Biochemist: The target is a trigger factor C-terminal domain-containing protein from the Patescibacteria group: MDQTQLQQNIVKELGLEELNEGTQKEILAKMTESVLKRITVNVLEKLSEPDLNEFEKMQQAGNAEAVDNFLKSKIENYEQVVQDTIIQFKEEMKDTIQTLKKDLV

The starting binder is a nanobody: QVQLQESGGGLVQPGGSLRLSCAASGRISLLSAMSWFRQAPGKEREFVAVATGNLLFIFYADSVQGRFTVSRDDAKNTVYLQMNSLKPEDTAVYYCAITRALGSGGSYTYWGQGTQVTVSA

Predicted structure:
Amino acid sequence: MDQTQLQQNIVKELGLEELNEGTQKEILAKMTESVLKRITVNVLEKLSEPDLNEFEKMQQAGNAEAVDNFLKSKIENYEQVVQDTIIQFKEEMKDTIQTLKKDLV
Amino acid sequence: QVQLQESGGGLVQPGGSLRLSCAASGRISLLSAMSWFRQAPGKEREFVAVATGNLLFIFYADSVQGRFTVSRDDAKNTVYLQMNSLKPEDTAVYYCAITRALGSGGSYTYWGQGTQVTVSA
Repeated sequence: MDQTQLQQNIVKELGLEELNEGTQKEILAKMTESVLKRITVNVLEKLSEPDLNEFEKMQQAGNAEAVDNFLKSKIENYEQVVQDTIIQFKEEMKDTIQTLKKDLV
Repeated sequence: QVQLQESGGGLVQPGGSLRLSCAASGRISLLSAMSWFRQAPGKEREFVAVATGNLLFIFYADSVQGRFTVSRDDAKNTVYLQMNSLKPEDTAVYYCAITRALGSGGSYTYWGQGTQVTVSA
């Protein structure tokens, strides 16, 4: 995907414009939580067990810079894993929403 | 632990523009979401925008869609809210927030102190 597609407003990307604002907000809040969880899971799956234990200690200490530096050092393509996770999440959501729209019509 | 400071608010005429900054005391993690909220006097805090740390998942409230844009500067640990075509209804205290996913499955949200935006003739 090019950079322009990667930064587009998710409401438009997913075809949610027709929903009322309250429904959009509820869906997108749940999607935001879900995408963060999926990013975290996919990133942590790349770590060895000792590295996962160290990540958890650093995360509890609340040092976001140390966490990011640690993840970069332990995961060869850390930033790409995050990007690919979001891209895949968007594709899955597009397919789900399009299927639901067809079933409702 | 992470401290957030908004700036860039002020008084502006209708139709004008402002750019708010949210400076974080440390790097904004790719495991995080960055948000903007606003609160007018006597009203509840209202969602404005949210984006993942790499800006690949972005959502805006209907009332600001097409007028406001979120961005970030990684080198400065700063999140921006570009506000164009401002209306009197945009008058509020604007807050930035950063939400971090925890390895245990929970999350934590850090809030800034707010910056006043006033849109009036």

Where do they meet?

Structural biologist: On a mostly helical surface. Numbering sequentially along each chain, the binder's CDR1 loop puts L30 against target Y78, E79 and V82, and L31 against target V43, F55 and L71. In CDR2, F57 sits among target I10, M31, T32, V35 and F89, while CDR3 reaches target L36 and Q59. These structures and outcomes are all computed, so experiments might disagree.

Biochemist: What does the first binder mutation, N54Y, do?

Structural biologist: It gives a large predicted loss. N54 in CDR2 only grazes target V82, Q83 and I86, and the variant has no reliable pose. A bulky ring may not fit there.

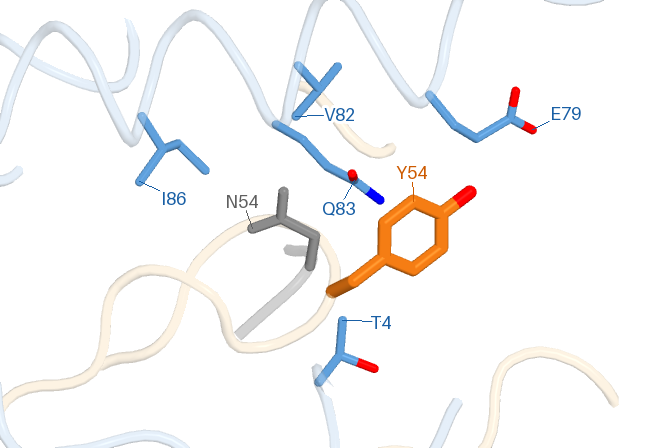
N54Y near target V82, Q83 and I86, with the old side chain gray, the new one orange and target residues blue. The close-ups each come from a single predicted structure, whose polar contacts are dashed; the text goes by what most predictions agree on, which may be fewer bonds.

Biochemist: And S29N with L56V?

Structural biologist: Predicted affinity falls sharply. Binder S29 hydrogen-bonds to target D68, and L56 lies against target L6, Q83 and I86. Either change could disturb that fit, but the variant cannot be placed confidently.

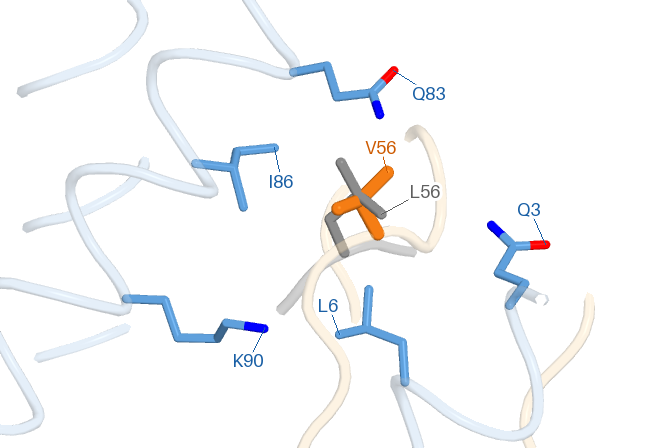
L56V near target L6, Q83, I86 and K90.

Biochemist: What about R100L in CDR3?

Structural biologist: It is predicted to be harmful. Arginine rests against target A64, whereas leucine finds no lasting partner, perhaps for lack of reach.

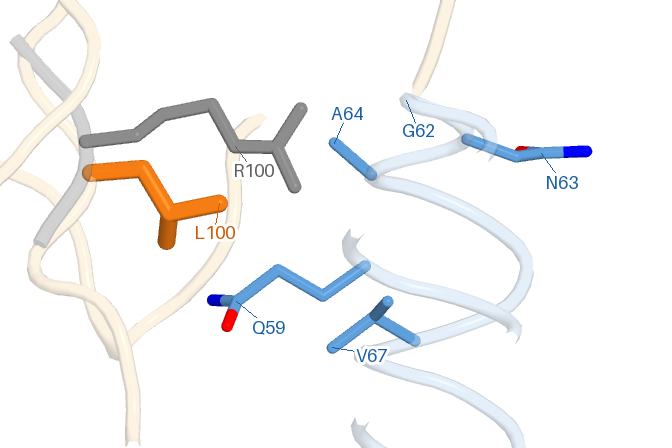
R100L near target Q59 and A64.

Biochemist: How do R27K and F59L fare together?

Structural biologist: They bring a predicted loss. Lysine keeps the contact with target E65 but lacks arginine's salt bridge to D68. Leucine trades target V11 and K25 for I10, retaining L28. Either could be responsible.

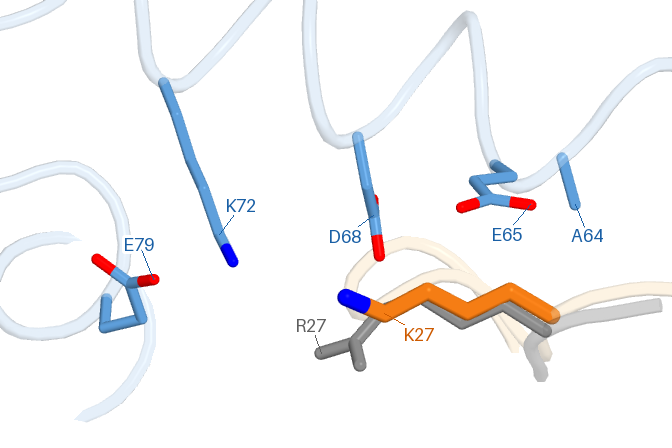
R27K near target E65, D68 and K72.

Biochemist: And L30I with Y110R?

Structural biologist: The predicted loss is large, with no dependable pose. Binder Y110 has no steady partner to lose. Isoleucine branches nearer the backbone and may fit poorly against target Y78, E79 and V82, but the effects cannot be separated.

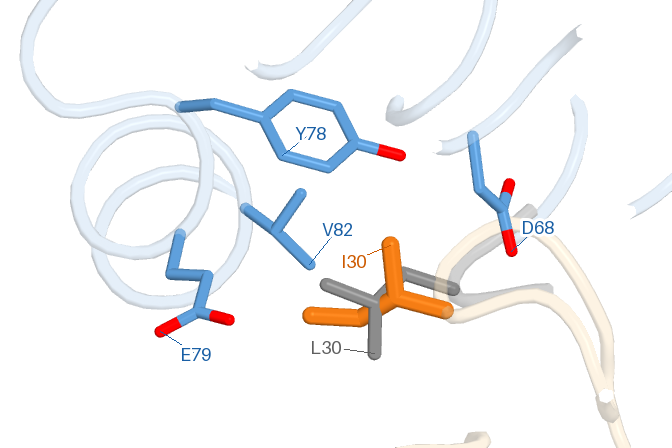
L30I near target Y78, E79 and V82.

Biochemist: The next step pairs F59Y with T99S.

Structural biologist: Predicted affinity rises, and this replaces the starting design as the current lead. Tyrosine touches target I10 and L28, adding hydrogen bonds to T32 and the L28 backbone. Binder position 99 only brushes target L36 either way. The new hydroxyl is a plausible cause, though not isolated.

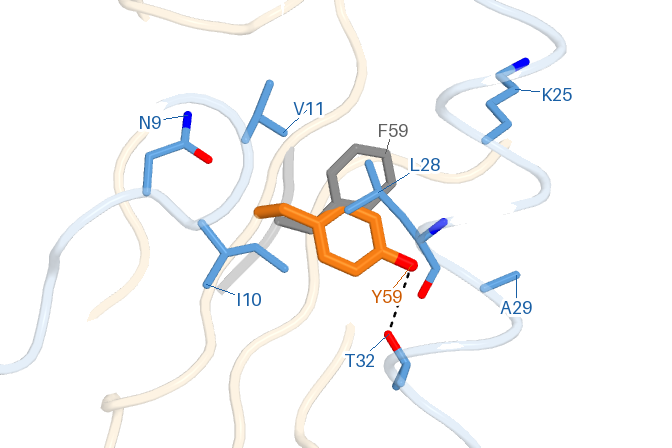
F59Y near target I10, L28 and T32.

Biochemist: What about F57L with L102M?

Structural biologist: That is predicted to be very harmful. Of the ring's target partners, leucine keeps only I10, probably leaving the hydrophobic pocket underfilled. Methionine loses binder L102's faint contact with target Q59, and S29 loses its hydrogen bond to target D68.

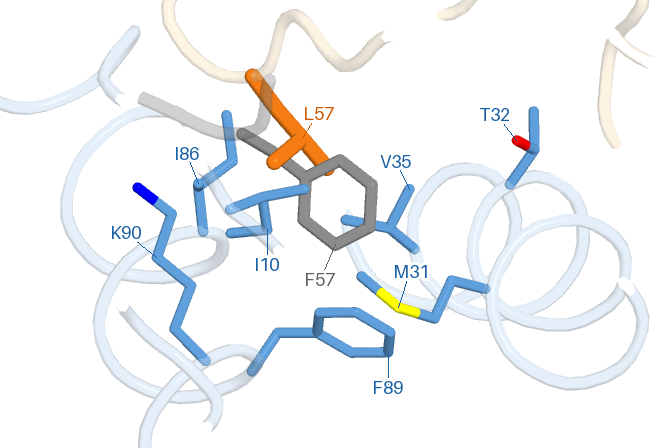
F57L near target I10, M31, V35 and F89.

Biochemist: And L56D alone?

Structural biologist: Predicted affinity falls steeply, and no credible pose emerges. Leucine covers target L6 and I86, and burying a carboxylate against such nonpolar neighbours is likely costly.

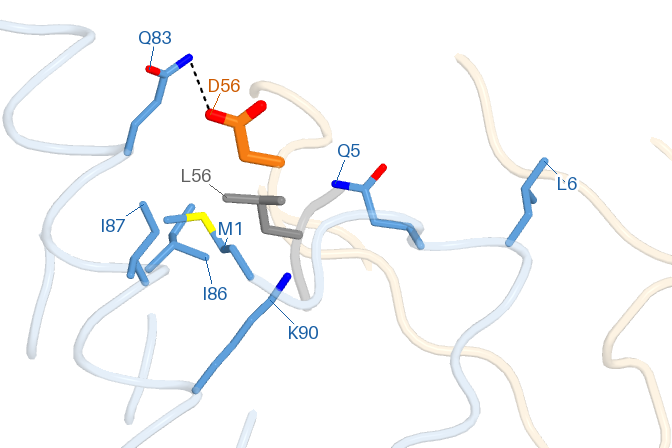
L56D near target L6, Q83 and I86.

Biochemist: What does F57W do?

Structural biologist: It gives a predicted gain and joins the current lead. Tryptophan keeps phenylalanine's partners, extends to target I86 and K90, and hydrogen-bonds to T32. The indole seems to fill the pocket better while offering a donor that phenylalanine lacks. Binder L30 also gains a backbone hydrogen bond to target D68.

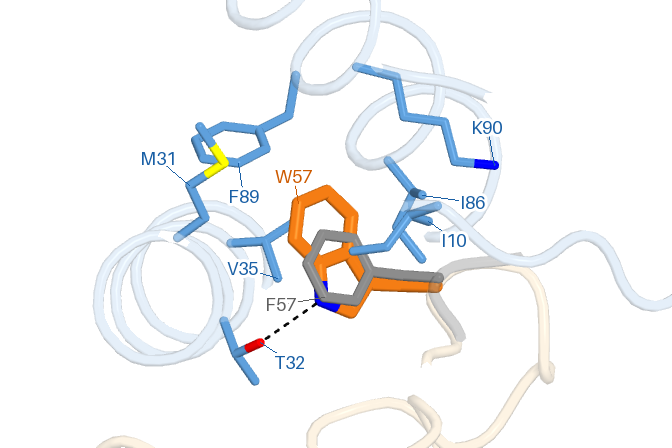
F57W near target T32, I86, F89 and K90.

Biochemist: How about L30V with Y59I?

Structural biologist: A large predicted loss follows. Smaller, beta-branched residues replace those meeting target Y78 and V82 in one patch and I10 and L28 in another. Both fits may suffer, but the pose is too uncertain to tell.

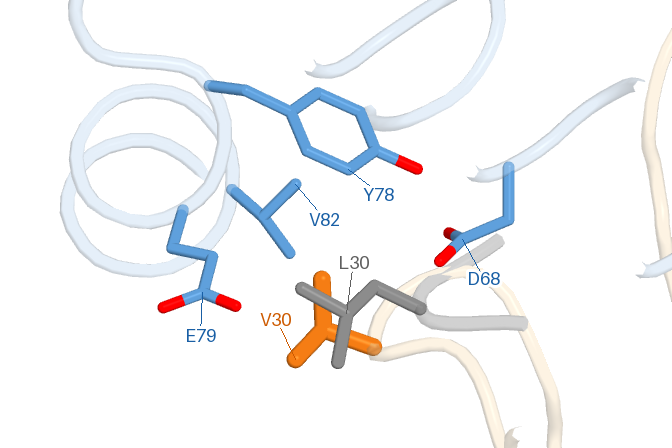
L30V near target D68, Y78, E79 and V82.

Biochemist: And L55F with W57R?

Structural biologist: They are predicted to be very harmful, leaving no trustworthy pose. Binder L55 merely skims target Q3, while W57 fills the hydrophobic pocket. Charge in that pocket is the likelier problem, although L55F may contribute.

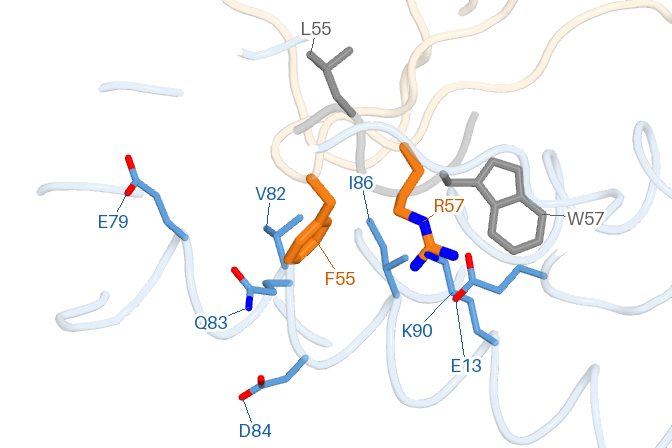
W57R and L55F, with the variant laid onto the earlier design's pose, alongside target V82, Q83, I86 and K90.

Biochemist: What happens with A101V and S107V in CDR3?

Structural biologist: The pair is predicted to be helpful, and both enter the current lead. V101 keeps target L36 and K37, adding T40 and a backbone hydrogen bond to Q59. V107 meets target E33 and K37, where serine had no steady contact. Both valines plausibly cover more helix surface. Meanwhile, binder R27 switches its salt bridge from target D68 to E65, and R100 hydrogen-bonds to the target Q59 backbone.

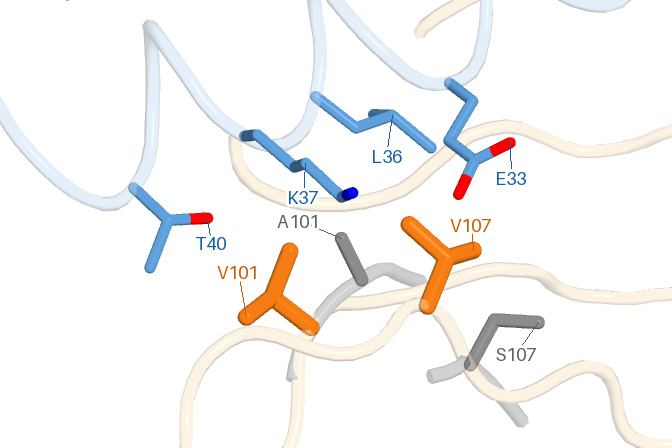
A101V and S107V near target E33, L36, K37 and T40.

Biochemist: The next step combines Y59L and R100Q.

Structural biologist: Predicted affinity falls a long way. Leucine still touches target I10 and L28 but loses the hydrogen bond to the L28 backbone. Glutamine gives up target Q59 and only grazes L36. The binder also shifts, taking its L30 off target E79 and V82.

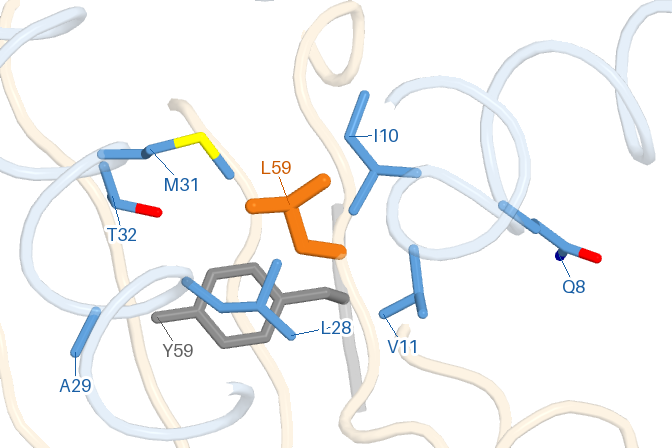
Y59L near target I10, L28 and T32.

Biochemist: What about reverting with W57F?

Structural biologist: It gives a large predicted loss. The contacts with target I86 and K90 disappear, as does the hydrogen bond to T32. This single mutation supports the view that the pocket prefers tryptophan's size and donor.

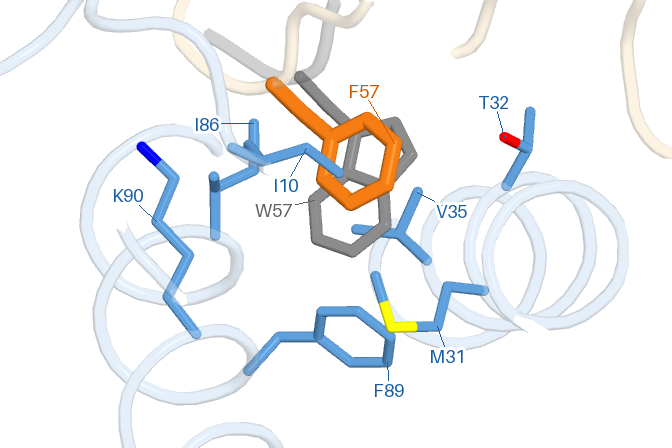
W57F near target T32, I86 and K90.

Biochemist: And L30R with G105A?

Structural biologist: Predicted affinity drops sharply. Arginine keeps target Y78, E79 and V82 and adds a salt bridge to E79, but loses the backbone hydrogen bond to D68. Alanine loses glycine's light touch on target K37, and binder R100 loses its bond to target Q59. A new salt bridge need not outweigh other changes.

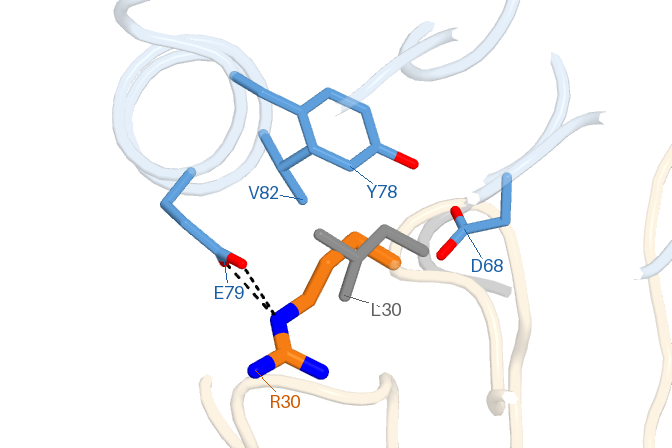
L30R near target D68, Y78, E79 and V82.

Biochemist: How do L31G and Y59H fare?

Structural biologist: They are predicted to be very harmful. Glycine removes the side chain lying against target V43, F55 and L71. Histidine contacts target I10, V11 and L28 without tyrosine's hydrogen bond. The pose moves, perhaps because both anchors loosen.

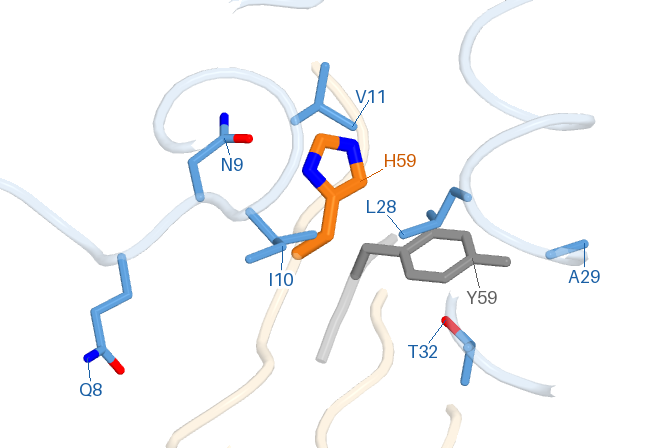
Y59H near target I10, V11 and L28.

Biochemist: What about W57F with R100N?

Structural biologist: The predicted loss is large, and the variant has no convincing placement. W57F alone is already costly, so this says little about replacing the arginine that meets target Q59.

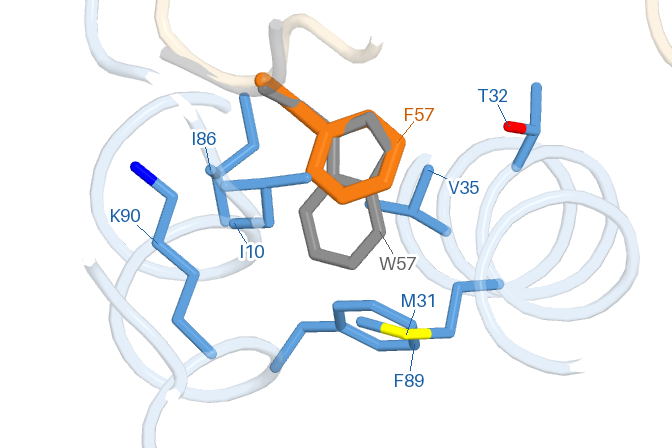
W57F near target I10, M31, T32 and F89.

Biochemist: And R27S with G105R?

Structural biologist: Together they are predicted to be harmless, with about the same affinity, and the current lead stays. Serine gives up the salt bridge to target E65, while R105 finds no stable partner in place of glycine's brush with target K37. That bridge may be dispensable, unless the new arginine compensates in a way the contacts don't show.

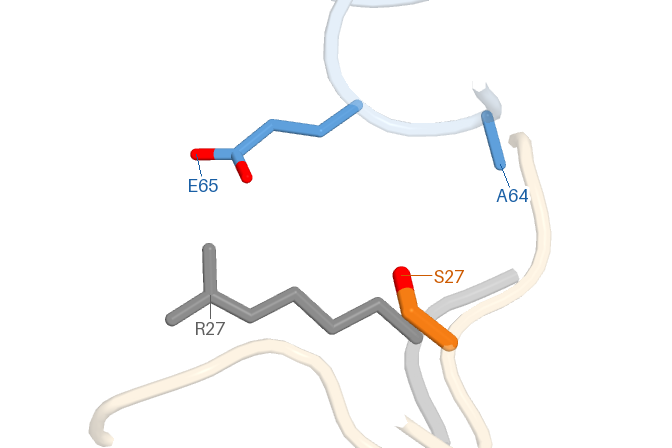
R27S near target A64 and E65.

Biochemist: What do I58L and L102P do?

Structural biologist: Predicted affinity falls. L58 keeps the backbone pairing with target I10, but its side chain moves from target Q8 to Q7. Proline loosens the contact with target Q59 and may constrain CDR3. Binder L31 also loses target F55. Neither mutation can be blamed alone.

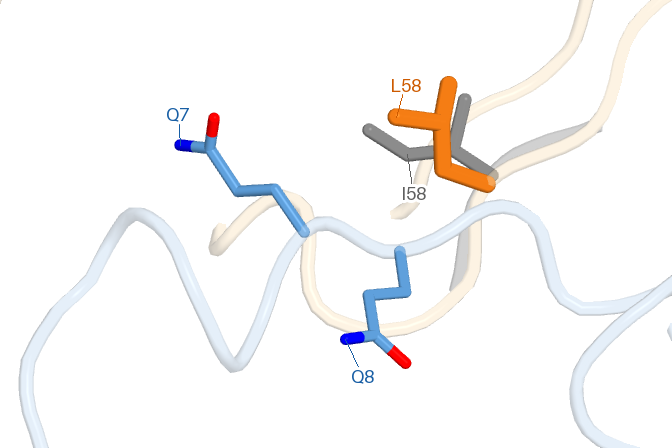
I58L near target Q7 and Q8.

Biochemist: Which design is best overall?

Structural biologist: The one carrying F57W, F59Y, T99S, A101V and S107V, with a large predicted gain over the start and a confidently modelled interface: QVQLQESGGGLVQPGGSLRLSCAASGRISLLSAMSWFRQAPGKEREFVAVATGNLLWIYYADSVQGRFTVSRDDAKNTVYLQMNSLKPEDTAVYYCAISRVLGSGGVYTYWGQGTQVTVSA

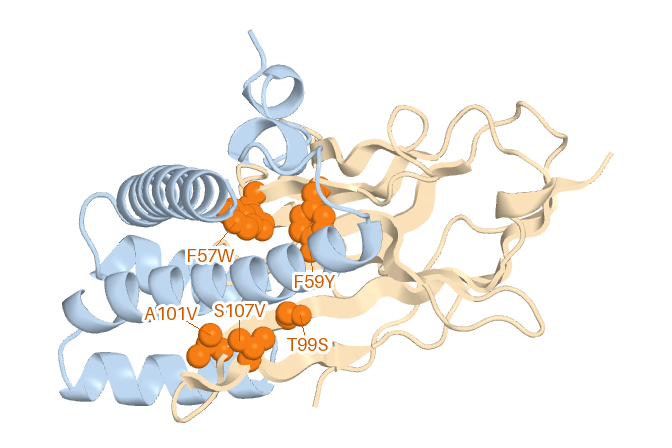
The whole final complex, with the target pale blue, the binder pale orange and side chains that differ from the start as orange spheres.

Biochemist: So what does this target want from a binder?

Structural biologist: The predictions favor hydrophobic anchors with well-placed hydrogen bonds. The clearest is tryptophan at binder position 57, filling its pocket and bonding to target T32. Beside it, they favor leucine over aspartate at 56.

Evidence from paired mutations supports tyrosine at 59 for the target L28 backbone, leucines at 30 and 31 for the patches around target Y78 and F55, and valines at 101 and 107 beside target K37. Arginine is favored at binder position 100, where it reaches target Q59, while 27 appears more tolerant.

The predictions argue against shrinking the anchors, putting charge into the hydrophobic contacts, or adding tyrosine's bulk at binder position 54.